# A nanobody interface with an Alienimonas FeoA domain protein

The target was a FeoA domain protein from Alienimonas: MPLAPVSAPGDSDHVPCPTAQALADGTLIPLDLLRTGESGTVAEILGDAPAVHRLEELGLRIGAAVSVLREGPPALLALGSQRFCFRPDSGTMVLVALAPA

The starting nanobody, numbered sequentially along its chain, was: EVQLVESGGGLVQAGGSLRLSCAASGSTSRFSLKRWYRQAPGKQRELVASIYNEIRIKYVDSVKGRFTISRDNAENTLYLQMNSLKPEDTAVYYCWDFVLYGSAEFYWGQGTQVTVSS

This is the structural model for those sequences.
Amino acid sequence: MPLAPVSAPGDSDHVPCPTAQALADGTLIPLDLLRTGESGTVAEILGDAPAVHRLEELGLRIGAAVSVLREGPPALLALGSQRFCFRPDSGTMVLVALAPA
Amino acid sequence: EVQLVESGGGLVQAGGSLRLSCAASGSTSRFSLKRWYRQAPGKQRELVASIYNEIRIKYVDSVKGRFTISRDNAENTLYLQMNSLKPEDTAVYYCWDFVLYGSAEFYWGQGTQVTVSS
């Protein structure tokens, strides 16, 4: 098993993708880890296409404004005028750009 | 590719403590999201705890105040300290890792058995 199987060849991963860098510097935060009272805009939805499509049907799509009314799990989220319980799935990841405080 | 190996499970009496470890090998990031899940006999696998960047930590209500998730970036190891164990904590415990290198990858360990006797 090579020591760096998913990054550039060799022993360095110094060229991460923009989304990975945004996650690392806190610009994007996983939706399931937002705290009560935080809000933001969905920036990325990652996972297999059928699972991503189901999230999008609920209104969790890139550009959607989301607020955390009660942190979870399960979290109570507001998307526009709708509220729903969000339970993190092990095969998808929703990343949020937090609104400025 | 990432490989995850859990250890530290075993048999313990109610009220006891165990510390689970999950060693990661391969390419990981200190800023990845990591979780513990558990699966009791005849039940679906459930989330136990999540940790992101050592600052954002979440627990399911049934373990709050009793379990502590932590990580050691130097050793690429995720921990779950389990105190005040109850028979209902009996399950196979799995570590889970989210890694983003161009594409999103989700990894599971093989699991370690925790059995809490009354």

All structures and binding outcomes described here were predicted by computation, and none was measured.

## The contacts around target Leu33 and Met93

The first mutant of the nanobody carried arginine in place of Ser50 and histidine in place of Phe106. Ser50, in CDR2, had touched target Leu33, while Phe106, in CDR3, had covered the target from Ser90 through Met93. The change seemed to hurt predicted binding badly. The pose shifted, Arg50 stayed against Leu33, and His106 reached only Ser90. Lost aromatic coverage or crowding by arginine could have been responsible. The starting design remained the template, the best design so far and the basis for further edits.

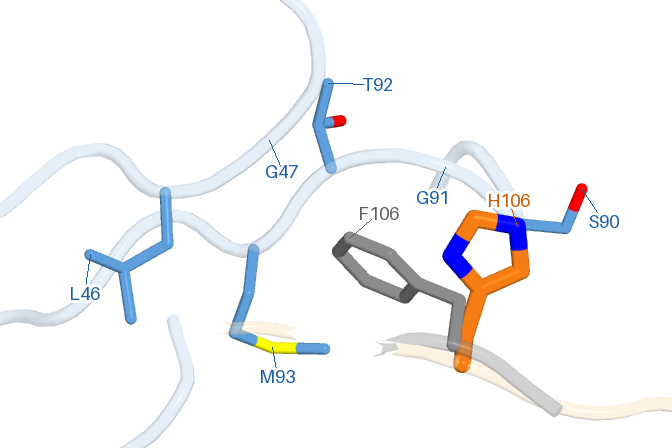
Histidine in place of Phe106 near target Ser90 to Met93, with the old side chain gray, the new one orange and target residues blue. Dashes in these pictures mark polar contacts in a single prediction; some don't hold up in repeat predictions, and the text doesn't count them.

Next came asparagine in place of Tyr52 and tryptophan in place of Phe98. Tyr52, in CDR2, had hydrogen-bonded to the backbone of target Leu23 and Leu28 and packed against Leu23, Pro30 and Leu33. Phe98, in CDR3, had touched target Leu23 and Met93. The predicted effect on binding was neutral, and the template stood. Asn52 kept only Leu33, while Trp98 added Leu46. A gain may have offset a loss, or neither may have mattered much.

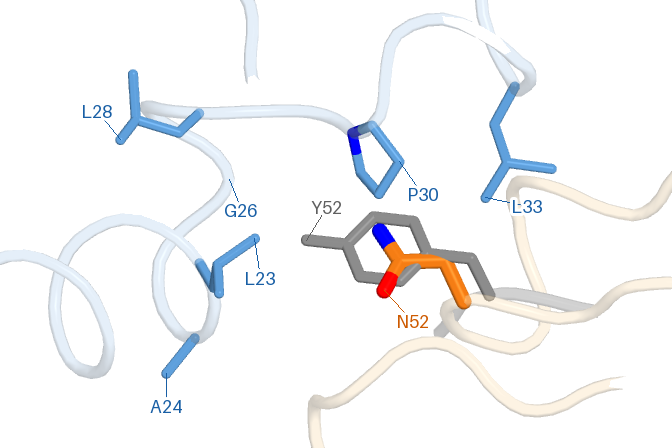
Asparagine in place of Tyr52, with target Leu23, Leu28, Pro30 and Leu33.

## The charged contacts of CDR2 and CDR1

Another mutant had methionine in place of Arg56 and isoleucine in place of Lys58. These CDR2 residues had formed salt bridges with target Glu38 and Glu71 and hydrogen bonds to the backbone of Leu33 and Leu34, respectively. Arg56 had also lain against target Ile29, Leu33 and the like-charged Arg35. The variant lost much of its predicted affinity, and no reliable pose emerged. Two hydrophobic side chains could not supply those polar interactions, which was a plausible cause.

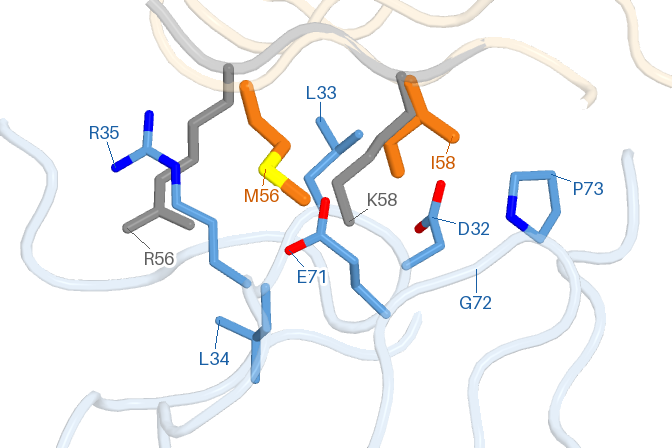
Methionine in place of Arg56 and isoleucine in place of Lys58, laid onto the earlier design's pose near target Leu33, Leu34, Arg35 and Glu71.

In CDR1, isoleucine was tried in place of both Ser27 and Arg35. Ser27 had made no lasting target contact, whereas the binder's Arg35 had paired with target Asp32 and hydrogen-bonded to the backbone of Asp89. The pair appeared highly detrimental to predicted binding. The complex could not be modelled with confidence. Removal of the arginine was the likelier cause, although the edits were not separated.

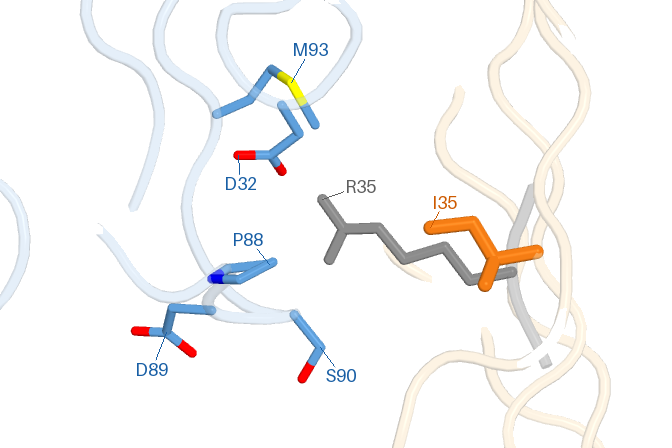
Isoleucine in place of binder Arg35, near target Asp32 and Asp89.

## Aromatic residues at target Ser90 and Ala24

A single edit put phenylalanine in place of Trp96, a CDR3 residue that had rested on target Ser90 and hydrogen-bonded to its backbone. The change seemed to do great harm to modelled binding. Phe96 still touched Ser90, and binder Phe106 gained a contact with target Gly47, but the hydrogen bond was gone. Phenylalanine lacks the indole NH, so this position probably needed a donor as well as a ring.

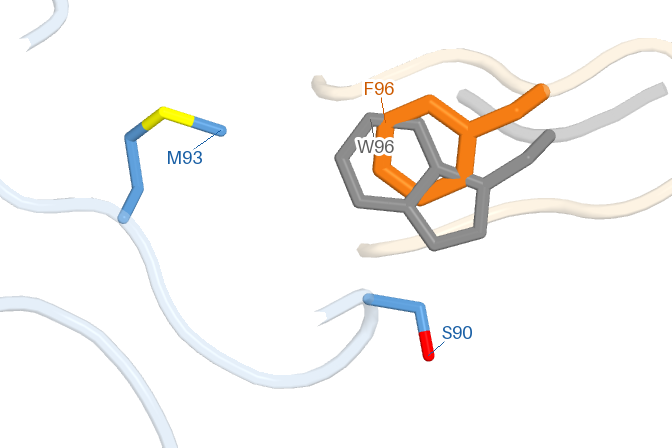
Phenylalanine in place of Trp96, beside target Ser90 and Met93.

The following mutant combined arginine in place of Phe31 with glycine in place of Tyr107. Phe31, in CDR1, had leaned on target Ala24; Tyr107, in CDR3, had no persistent target contact. The computed effect was strongly detrimental. Arg31 kept Ala24 and added a hydrogen bond to its backbone, but binder Leu100 lost target Thr19 and Leu46. Glycine may have loosened CDR3, or arginine may have suited the small nonpolar contact poorly.

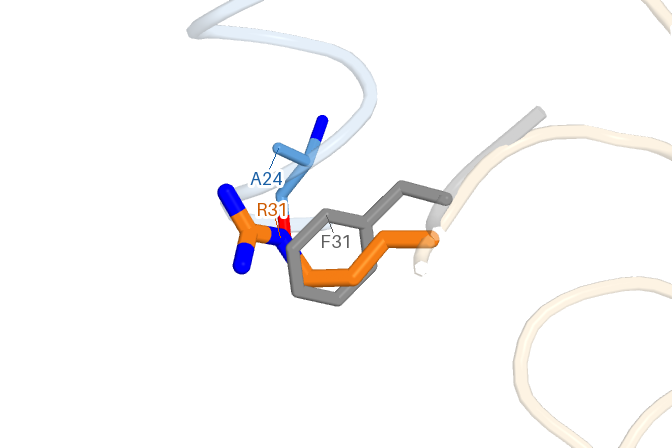
Arginine in place of Phe31, beside target Ala24.

## CDR2 and its neighbors along the target

Proline in place of Arg56 was paired with arginine in place of Lys58, altering the residues that had bridged to target Glu38 and Glu71. The variant was predicted to lose affinity sharply. It yielded no dependable pose. Arginine preserved the charge at 58, so suspicion fell on proline, which removed the charge at 56 and would have constrained the backbone.

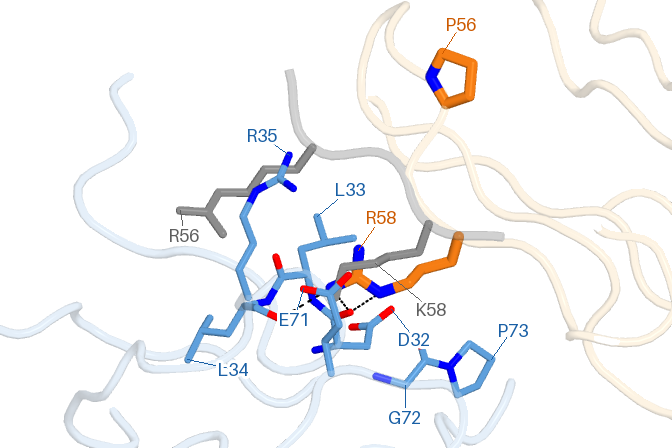
Proline in place of Arg56 and arginine in place of Lys58, with target Leu33, Leu34, Arg35 and Glu71.

The next mutant had phenylalanine in place of Tyr52 and threonine in place of Tyr101. Tyr52 had combined packing with hydrogen bonds to target Leu23 and Leu28, while Tyr101, in CDR3, had only grazed target Asp13. The pair appeared beneficial to predicted binding and entered the template. Phe52 gave up the hydrogen bonds, kept Leu23, Pro30 and Leu33, and added Ile29; Thr101 made no stable contact. A nonpolar ring may have suited this hydrophobic patch, but either edit could have produced the gain.

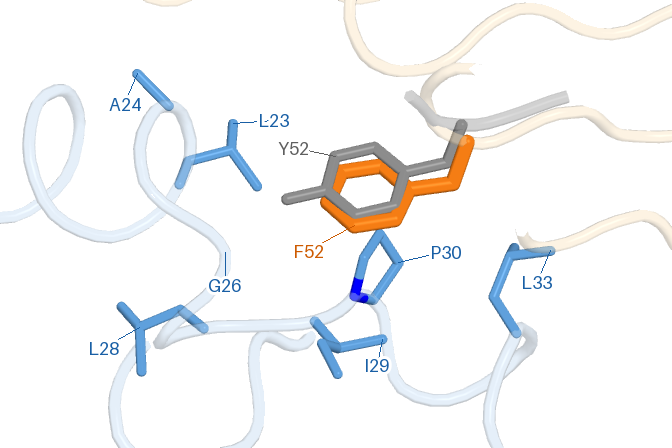
Phenylalanine in place of Tyr52, among target Leu23, Leu28, Ile29, Pro30 and Leu33.

The new template received aspartate in place of Ser50, which had touched target Leu33, and valine in place of Phe106, which had spanned Ser90 to Met93. The change seemed to hurt predicted binding severely. Asp50 lay near the like-charged target Asp32, and Val106 barely reached Ser90. Repulsion and lost packing were both credible causes.

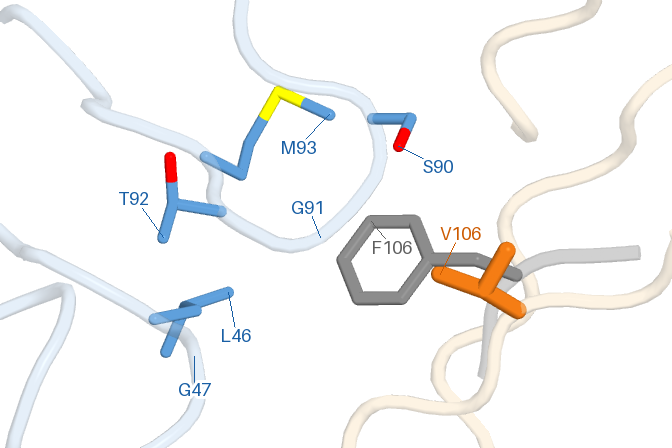
Valine in place of Phe106, near target Ser90, Gly91, Thr92 and Met93.

Aspartate was then tested alone in place of Phe52, the ring against target Leu23, Ile29, Pro30 and Leu33. The predicted effect was neutral, and Phe52 stayed in the template. Asp52 touched only Leu33, and neighboring CDR2 contacts also fell away. The contacts did not explain this tolerance, but it agreed with the asparagine mutant and cautioned against crediting the ring for the earlier gain.

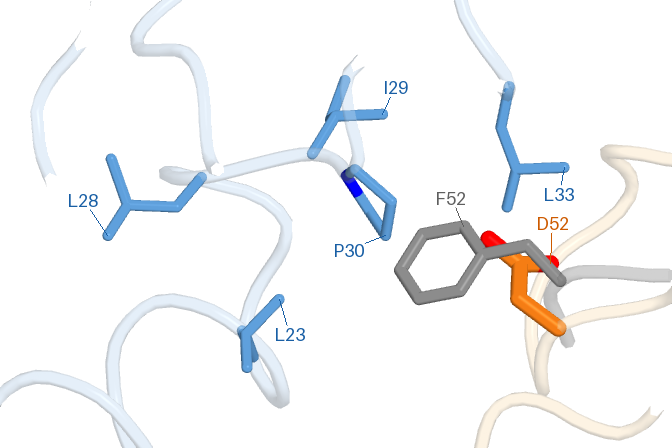
Aspartate in place of Phe52, with target Leu23, Ile29, Pro30 and Leu33.

A further mutant carried leucine in place of Arg56 and lysine in place of Ile57. Arg56 had linked target Glu38 and the Leu33 backbone, whereas Ile57 had only brushed Leu33. The variant lost affinity in the prediction. Leu56 kept just its packing on Leu33, Lys57 found no steady partner, and binder Ile55 lost its backbone hydrogen bond to target Arg35. A positive charge one position along apparently could not replace the arginine's interactions.

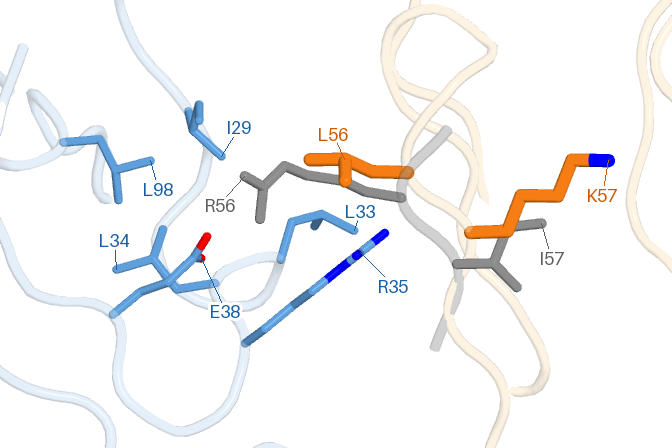
Leucine in place of Arg56 and lysine in place of Ile57, near target Ile29, Leu33, Arg35 and Glu38.

## The surface around target Asp32 and Leu33

Glutamine in place of binder Arg35 was combined with valine in place of Phe106. The old residues had engaged target Asp32 and Asp89, and Ser90 through Met93, respectively. The pair appeared very detrimental to computed binding. Gln35 scarcely touched Asp32, Val106 scarcely touched Ser90, and binder Leu33 lost target Pro30 and Leu33. Both edits shortened side chains facing the target's Asp89 to Met93 segment, probably weakening the hold on it.

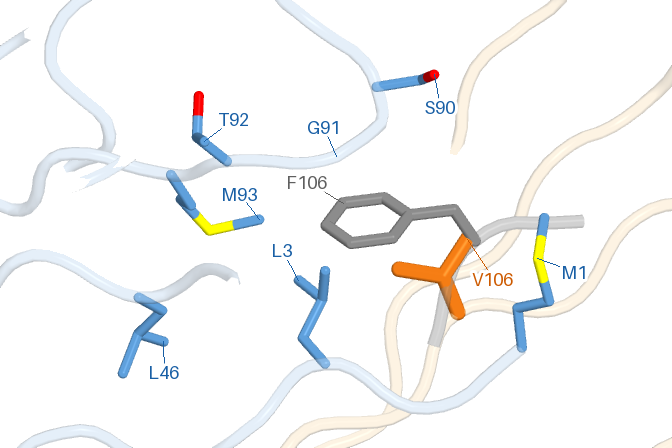
Valine in place of Phe106, with target Leu46 and Ser90 to Met93.

Glycine was put in place of Ser50, removing the small side chain against target Leu33. The change seemed to do nothing to predicted binding and was not kept. Gly50 retained only a marginal contact with Leu33. Serine apparently contributed little, although this did not show that the charged residues tried earlier would have been harmless on their own.

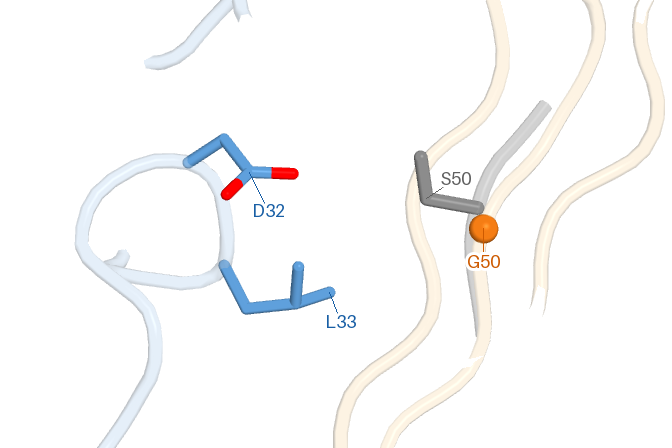
Glycine in place of Ser50, near target Asp32 and Leu33.

Histidine was next tried in place of the binder's Leu33, in CDR1, which had packed against target Pro30, Leu33 and Met93. The predicted effect was favorable, and this mutant became the template. His33 kept all three partners, while binder Lys58 lost its salt bridge to target Glu71. A flat, partly polar ring may have fitted better near target Asp32, but the contacts gave no clear explanation.

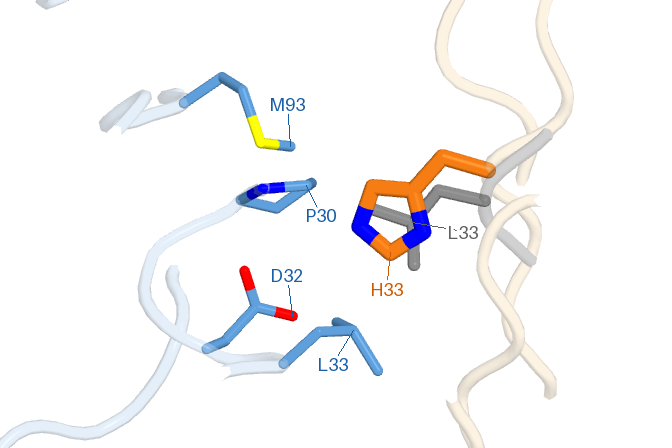
Histidine in place of binder Leu33, among target Pro30, Asp32, Leu33 and Met93.

## The contacts at target Leu46, Leu23 and Glu71

Proline was introduced in place of Ala104, a CDR3 residue resting on target Leu46. The variant kept its predicted affinity, and the template was unchanged. Pro104 made the same contact, suggesting that either compact nonpolar residue served here.

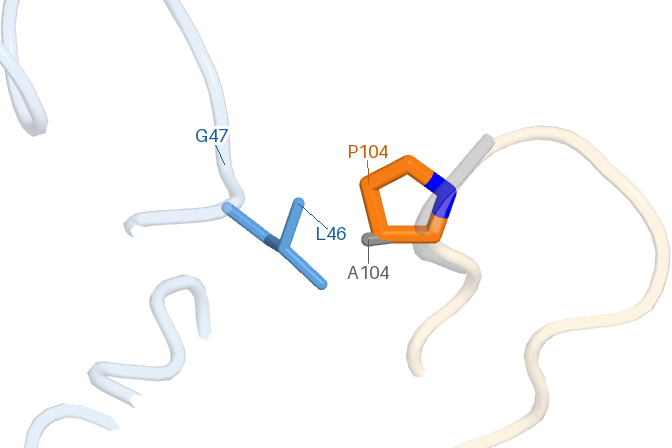
Proline in place of Ala104, beside target Leu46 and Gly47.

Proline in place of Ala104, against target Leu46, was then combined with tyrosine in place of Asn53. This CDR2 asparagine had hydrogen-bonded to the backbone of target Leu23. The combination appeared strongly detrimental to modelled binding. Tyr53 packed on Ala24 without that hydrogen bond, and binder Arg30 lost target Pro16, although His33 gained a hydrogen bond to target Asp32. Because proline alone had been neutral, tyrosine was the probable cause, through its bulk or the missing backbone bond.

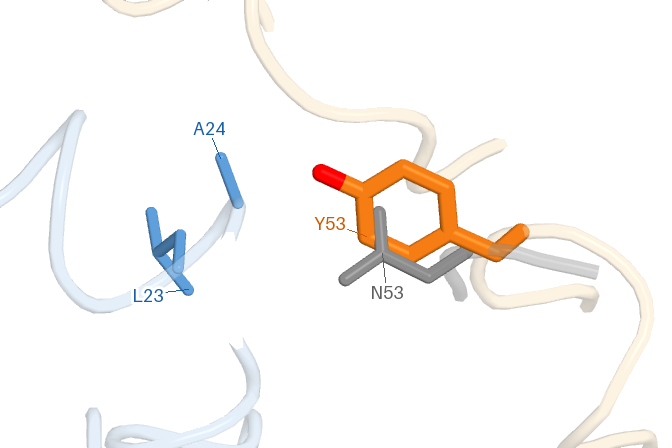
Tyrosine in place of Asn53, beside target Leu23 and Ala24.

Arginine was tested alone in place of Lys58, which in this template had packed against target Leu33 and Glu71 and hydrogen-bonded to the Leu34 backbone. The change seemed to leave predicted binding about the same and was not adopted. Arg58 restored the Glu71 salt bridge and added a hydrogen bond to the Leu33 backbone. That bridge apparently mattered little, and the tolerance of arginine further implicated Pro56 in the earlier double mutant.

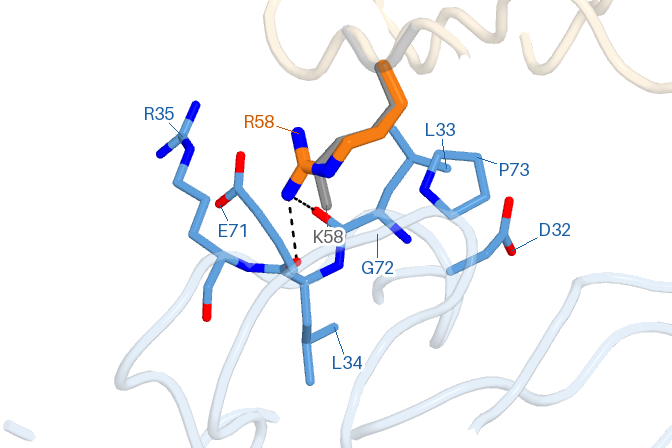
Arginine in place of Lys58, near target Leu33, Leu34 and Glu71.

## The whole interface

The best design carried histidine in place of Leu33, phenylalanine in place of Tyr52 and threonine in place of Tyr101. It was predicted to bind far better than the starting nanobody, with a confidently modelled interface.

Its sequence was: EVQLVESGGGLVQAGGSLRLSCAASGSTSRFSHKRWYRQAPGKQRELVASIFNEIRIKYVDSVKGRFTISRDNAENTLYLQMNSLKPEDTAVYYCWDFVLTGSAEFYWGQGTQVTVSS

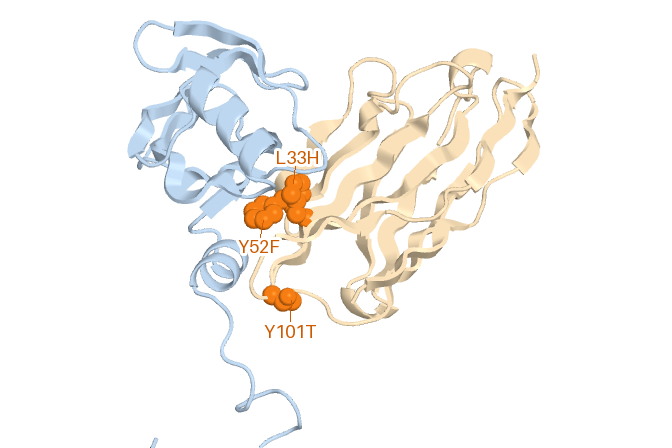
The final complex, with the target pale blue, the binder pale orange and side chains that differ from the start shown as orange spheres.

The predictions favored a binder that covered the target's Ser90 to Met93 segment with aromatic residues and met its acidic groups with arginines. The most direct evidence supported Trp96, which supplied a hydrogen bond to the Ser90 backbone, and His33, against target Pro30, Leu33 and Met93. A small polar Asn53 at the target's Leu23 backbone was also favored. Phe106 over Ser90 to Met93, binder Arg35 at target Asp32 and Asp89, and Arg56 at target Glu38 and the Leu33 backbone all looked important, although each was replaced only alongside another edit.

Other binder positions were more forgiving in the predictions. Position 50 accepted serine or glycine, 52 tolerated even aspartate, 58 took lysine or arginine, and 104 took alanine or proline. The changes to avoid were removing the donor at 96, adding bulk at 53, shrinking Phe106 and neutralizing either arginine, with more tentative warnings against charge at 50 and against pairing Arg31 with Gly107. Additional contacts alone did not ensure better predicted binding.